Student: An exposed phenylalanine stands out on this target, a bacterial DUF3127 domain-containing protein. What surrounds it?

Target: MSNKFETTGTLKAIMDTQQISDRFRKREFALEIADGNYPQMVKFQLVQDKCELLDTFKVGDELKVHFNLKGREYTRRDTGATDYFTNIEAWRLEAAGNGAAAGDGMNQDFGPGPDDYDQRGPADDDPPF

Starting binder: SKLEKVIEKYGANFFTQAIKVLKKARKEGKFKTKEEALKYLKEEFGDSADKDFFEVVYEEIMN

Co-folded model of the target and the binder:
């Protein structure tokens, strides 16, 4: 089985690039992923030159994210307990709504329901602060 | 590069944790030589990482 996955969601947070050492940097972002009535806020990481992939996107953009699941088991020295380091490492980002929203005869902005979905905010189902 | 291969093999969070652990150990005076630093990392991470990993971590904090 391949460790190559993809998902779509709304870009909810773009974090600053962290310089971990002179030669290693990483950058995190949060994606809102629809999951029935309870959207999931999931943090992804970009490493090294991939940190720049976010430069072309803004909070609120719909993204398709290609990622690997990375992880390592280790035994904690202080407790002897087994623990796991996990990160969701993105390696490619694509505009997910571009094809749908930019369609020459199709406009996804209106949605299927009444126009009252303007709901007074384009960040309509974003989580509160 | 050896750094890139280590980050790819072990993942960013595990590598970041090892960097943090060794930086803290240096600040606390837990090692003075490379050999002592590698031994410290081996005691902390056991078989979860190999010597190549530990050497890259050491090189990154000593820069």

Tutor: That is the target's F24, with I20, S21 and R23 nearby. The binder's first two helices lie against it, and the second also reaches the target's polar Q45 and N87 and aromatic Y74 and F85. All structures here are predictions, and every effect on binding is computed from them, not measured.

Student: What do A12G, N13S and F14Y do in the binder's second helix?

Tutor: Predicted binding is reduced, with no reliable pose to inspect. The binder's N13 hydrogen-bonds to the target's K26, Q45 and T86 backbone, which serine may be too short to span. Glycine may also loosen the helix, and tyrosine adds a hydroxyl where F14 meets the target's R72, Y74 and F85.

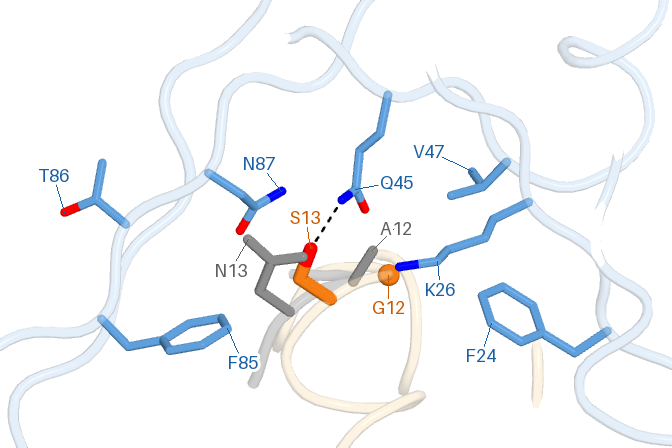
N13S and A12G near the target's Q45 and N87, with old side chains gray, new ones orange and target residues blue. These views use one predicted model apiece and draw its polar contacts as dashes; the description keeps to bonds found in a majority of the models.

Student: And G11A in the first loop, I19V in helix two and F45Y in helix three?

Tutor: Predicted binding is essentially unchanged. Alanine settles against the target's K70 and N87, while valine and tyrosine preserve contact with its I20 and Y74. The binder gains backbone hydrogen bonds but loses N13's bond to the target's Q45. The starting design remains the incumbent.

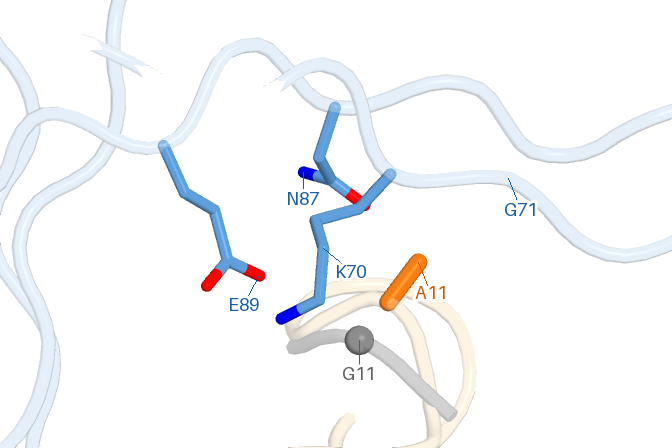
G11A beside the target's K70 and N87.

Student: What about A12G and T16G, with E60D in helix four?

Tutor: This mutant is expected to reduce affinity, and its placement is uncertain. Two glycines could destabilize the helix, and one removes the side chain touching the target's I20. Aspartate keeps E60's charge but may not reach its partners, the target's S21 and R23.

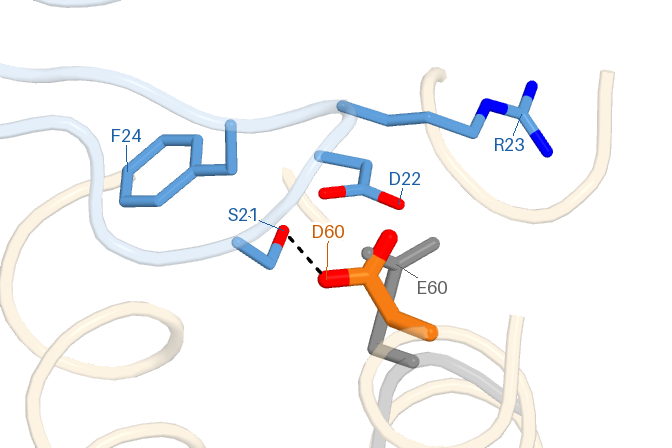
E60D near the target's S21 and R23.

Student: Suppose we take E4F in helix one, Q17H in helix two and N63Q at the tail.

Tutor: Affinity is predicted to stay about level. Histidine rests on the target's F85 as glutamine does. The other two positions hardly engage the target before or after.

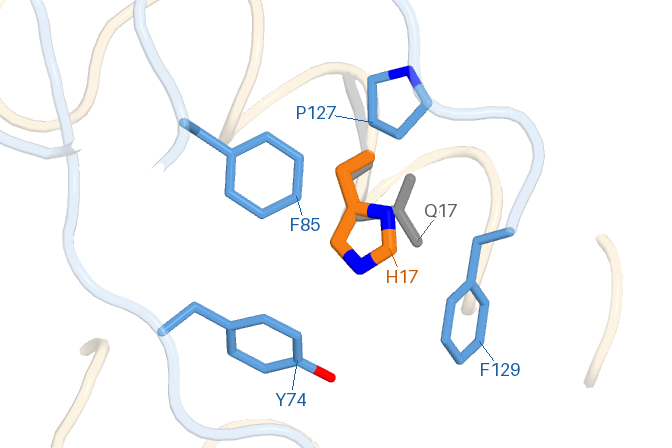
Q17H near the target's Y74 and F85, with the old binder laid onto the new pose.

Student: How do I19T, E44P in helix three and E59K in helix four fare?

Tutor: Predicted binding falls, and no dependable complex emerges. Proline removes the binder's salt bridge to the target's R77 and may disrupt the helix. Threonine brings polarity to the contact with its I20, and lysine puts positive charge near its R23.

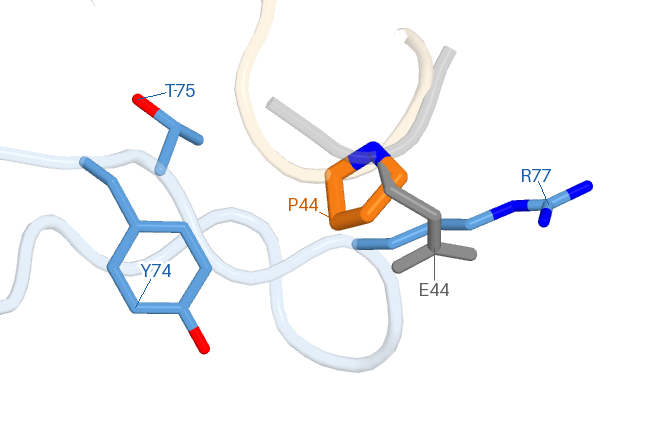
E44P near the target's R77, with the mutant laid onto the earlier pose.

Student: Consider I7E in helix one, with A12G and F15D.

Tutor: These are expected to reduce affinity, though the pose is unresolved. The binder's I7 and F15 both cover the target's F24. Carboxylates are costly to bury against a hydrophobic ring, a plausible cause alongside the glycine.

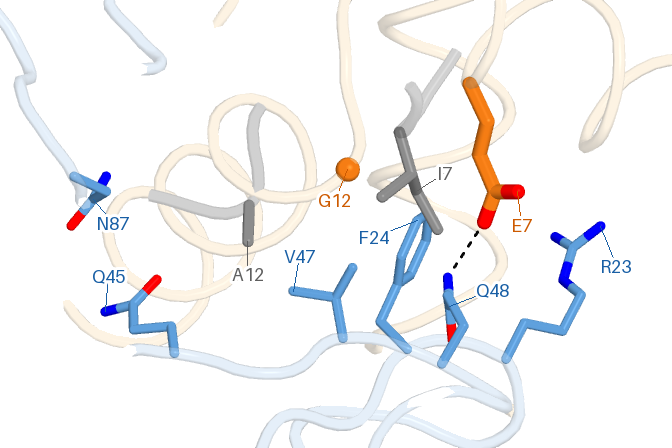
I7E and A12G around the target's F24.

Student: What follows from E4H, Q17I and E60P?

Tutor: Predicted binding is reduced, without a trustworthy structure. Proline cannot make E60's bonds to the target's S21 and R23, and it suits helices poorly. The changes beside the target's Q48 and F85 could contribute too.

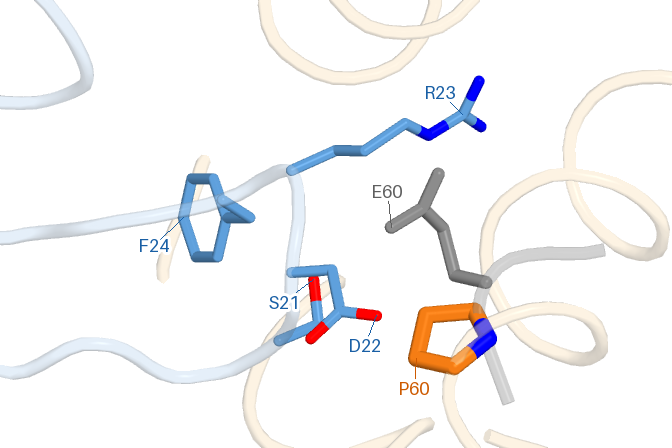
E60P by the target's S21 and R23.

Student: And I7V, A12H and I19M?

Tutor: Affinity is expected to drop, and the docking is uncertain. The binder's small A12 sits close to the target's F24, Q45, V47 and N87, so histidine may crowd that space. Valine and methionine also reshape the contacts with its F24 and I20.

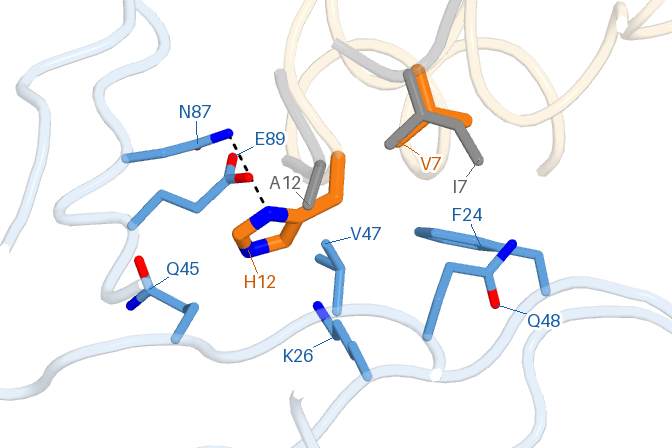
A12H and I7V near the target's F24 and V47.

Student: Take E4Q, N13Q and F15L.

Tutor: Predicted binding holds steady. Glutamine at 13 keeps the hydrogen bonds to the target's K26 and Q45, though not its T86 backbone, and position 4 stays peripheral. Leucine still covers the target's F24, joined by the binder's A12 and I19, so an aromatic partner seems unnecessary.

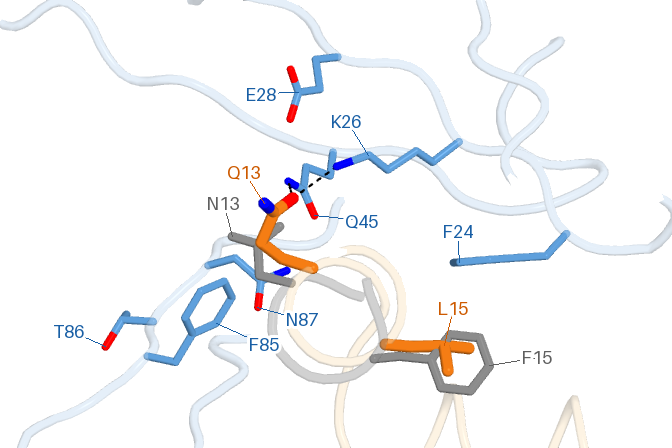
N13Q and F15L near the target's F24, K26 and Q45.

Student: What about Y40K and E44Y, both in helix three?

Tutor: Little change in affinity is predicted. Position 40 stays off the interface. Tyrosine at 44 lies against the target's R77 in place of the salt bridge, suggesting that this charge pair is replaceable. The starting design is still the incumbent.

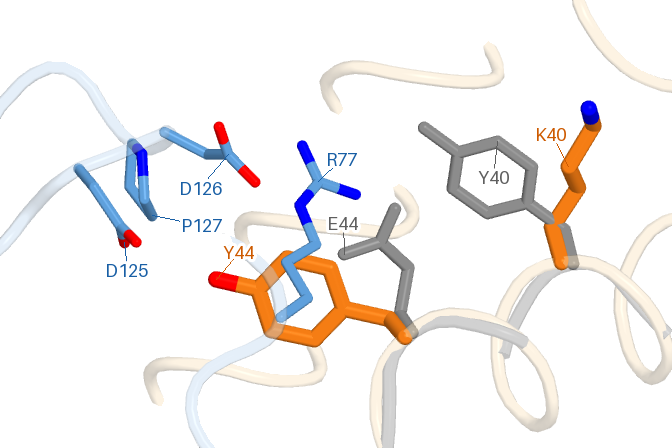
E44Y and Y40K with the target's R77, the old binder laid onto the new pose.

Student: How about V21I and K23R in helix two?

Tutor: The pair is expected to enhance affinity greatly and becomes the incumbent. Arginine keeps lysine's hydrogen bond to the target's I20 backbone, and position 21 has no lasting target contact either way. The binder's I7 now reaches the target's Q48, and its E59 pairs with the target's R23. These modest changes don't fully explain so large a gain.

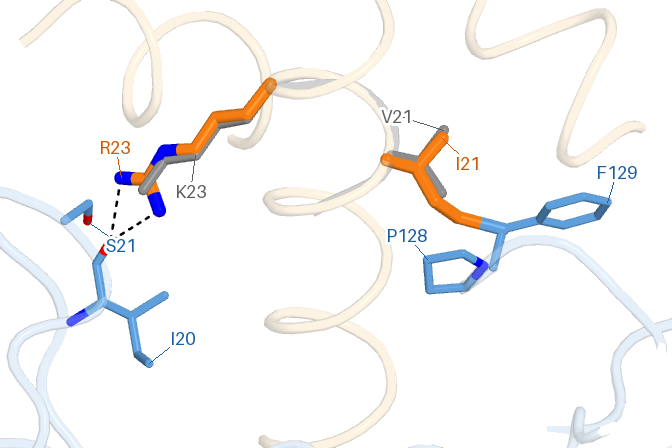
K23R and V21I with the target's I20 and S21, the old binder laid onto the new pose.

Student: From there, what do L3M in helix one, I21V and A49V in the last internal loop do?

Tutor: Predicted binding is reduced. Methionine still touches the target's R23, but valine at 49 loses a faint contact with its R72, and the binder's F14 leaves the target's Y74. New hydrogen bonds elsewhere evidently don't compensate. Isoleucine at 21 might support the binder's fold, but that reversal isn't isolated.

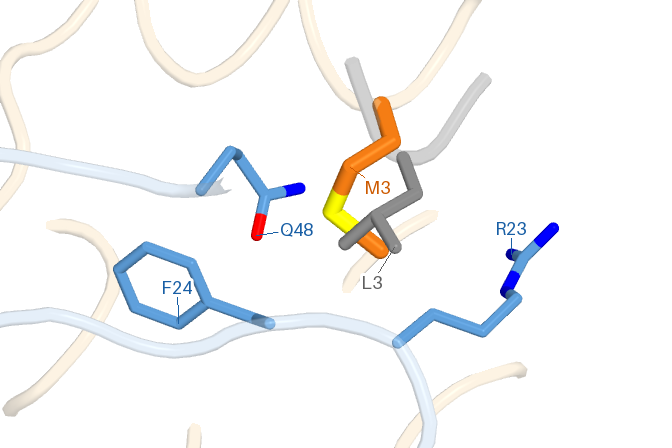
L3M near the target's R23 and F24.

Student: And F14M, F15L and Q17F, all in helix two?

Tutor: Predicted binding is improved, so all three join the incumbent. Phenylalanine at 17 spans the target's Y74 and F85, where glutamine touches only F85. Methionine at 14 gives up Y74 but retains R72 and F85, and leucine stays on the target's F24. Moving the ring along the helix may fit this aromatic patch better, and the binder's N13 also gains a hydrogen bond to the target's N87.

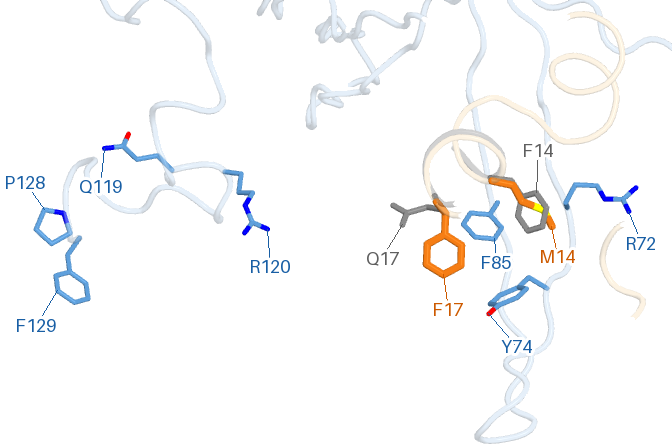
Q17F and F14M by the target's R72, Y74 and F85.

Student: What happens with E8Y in helix one, L15F and E60S?

Tutor: They are expected to reduce affinity sharply. Tyrosine gains contact with the target's K70, but serine loses the salt bridge to its R23 and the hydrogen bond to its S21. Phenylalanine at 15 still meets the target's F24, while the binder's A12 and I19 slip off it. Since earlier incumbents accommodate F15, losing E60 seems the likelier cause.

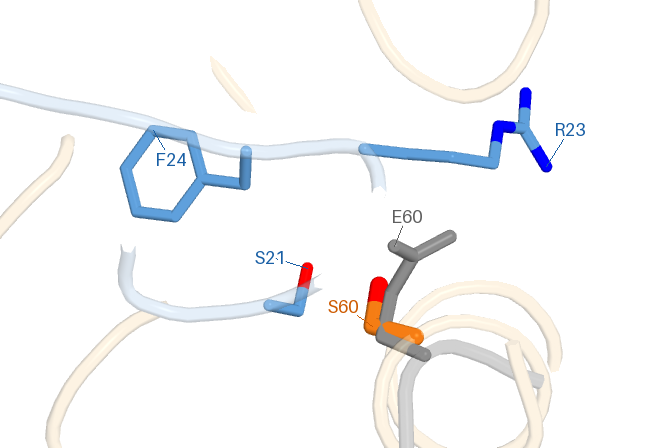
E60S beside the target's S21 and R23.

Student: Suppose the binder takes R23E and N63Q.

Tutor: Predicted binding weakens. Glutamate cannot donate the hydrogen bond that the binder's arginine gives the target's I20 backbone, a plausible reason. Meanwhile, the tail residue shifts from the target's D22 to its R23.

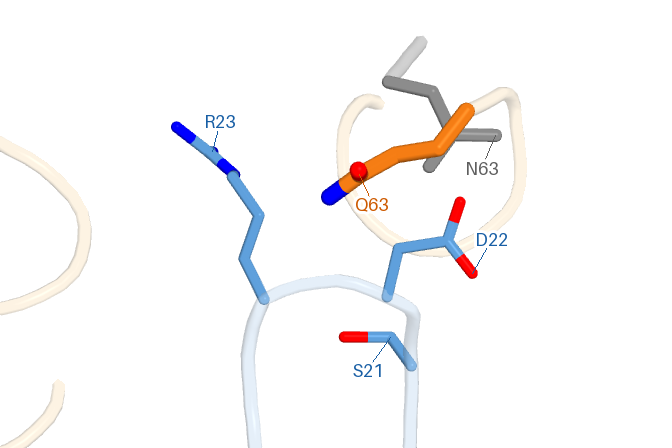
N63Q near the target's D22 and R23.

Student: What of Y10H in helix one, E43I in helix three and E60R?

Tutor: A large loss of affinity is predicted, with no credible pose. Arginine at 60 would face the target's R23, turning attraction into repulsion. Histidine also alters the ring lying on the target's R72, while E43 only grazes its R77.

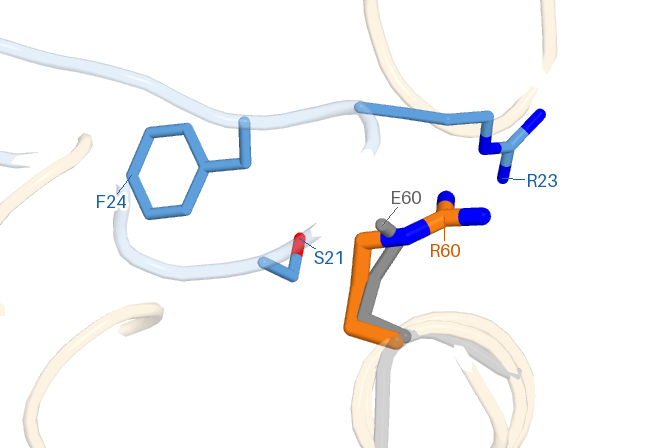
E60R near the target's R23, with the mutant laid onto the earlier pose.

Student: And T16I, G46R in the loop after helix three, and N63Q?

Tutor: This mutant is expected to enhance affinity and becomes the incumbent. Threonine touches only the target's I20, whereas the larger, nonpolar isoleucine also reaches its F24 and K26. Glutamine hydrogen-bonds to the target's D22 backbone, and arginine merely brushes its R77. The extra packing is a plausible source of the gain, though no mutation is tested alone.

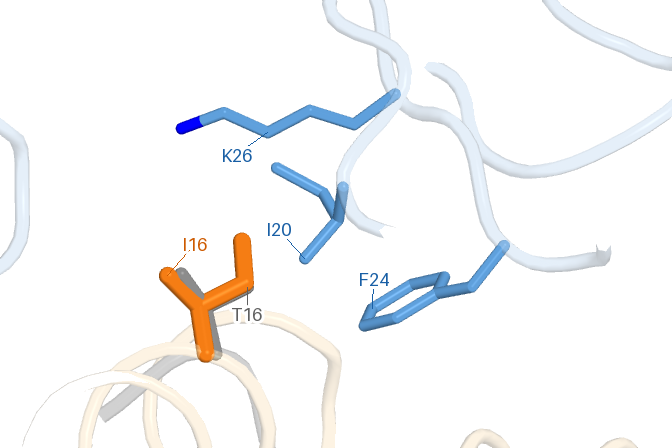
T16I among the target's I20, F24 and K26.

Student: What about K9F in helix one, M14V and E60R?

Tutor: Predicted binding is greatly reduced, and the pose is unreliable. Arginine again confronts the target's R23. Valine may be too short to bridge its R72 and F85 as methionine does, while the binder's K9 has little contact to lose.

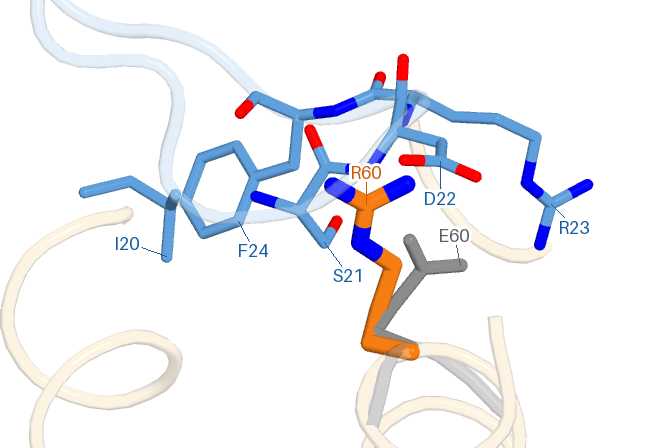
E60R near the target's S21 and R23, with the mutant laid onto the earlier pose.

Student: Which design comes out best overall?

Tutor: The one carrying F14M, F15L, T16I, Q17F, V21I, K23R, G46R and N63Q. Its interface is confidently modelled, and its predicted binding is far better than the starting design's.

Final binder: SKLEKVIEKYGANMLIFAIKILRKARKEGKFKTKEEALKYLKEEFRDSADKDFFEVVYEEIMQ

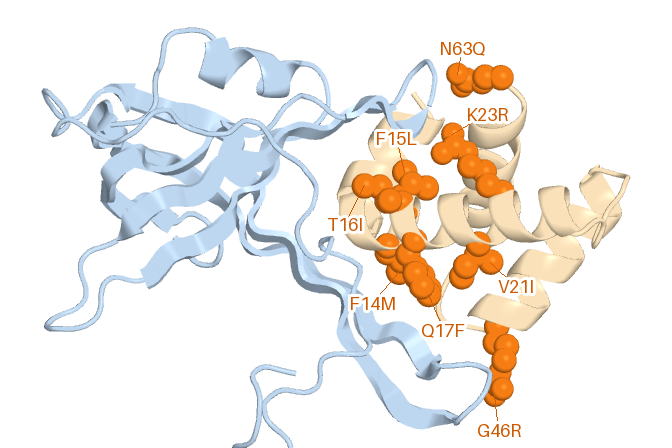
The final complex, with the target pale blue, the binder pale orange and side chains differing from the start as orange spheres.

Student: So what does this target want from a binder?

Tutor: The predictions favor nonpolar side chains at binder positions 7, 15, 16 and 19 around the target's F24 and I20, with a small alanine at 12. They favor methionine at 14 and phenylalanine at 17 against the target's R72, Y74 and F85 patch. Among the binder's polar contacts, they favor an amide at 13 for the target's Q45 and N87, a donor such as arginine at 23 for its I20 backbone, and glutamate at 60 for its S21 and R23.

Every mutant replacing that glutamate has reduced predicted binding, although each carries other mutations too. With the same caution, the predictions argue against acidic side chains facing the target's F24, an acid at binder position 23, and glycine or proline within the contacting helices.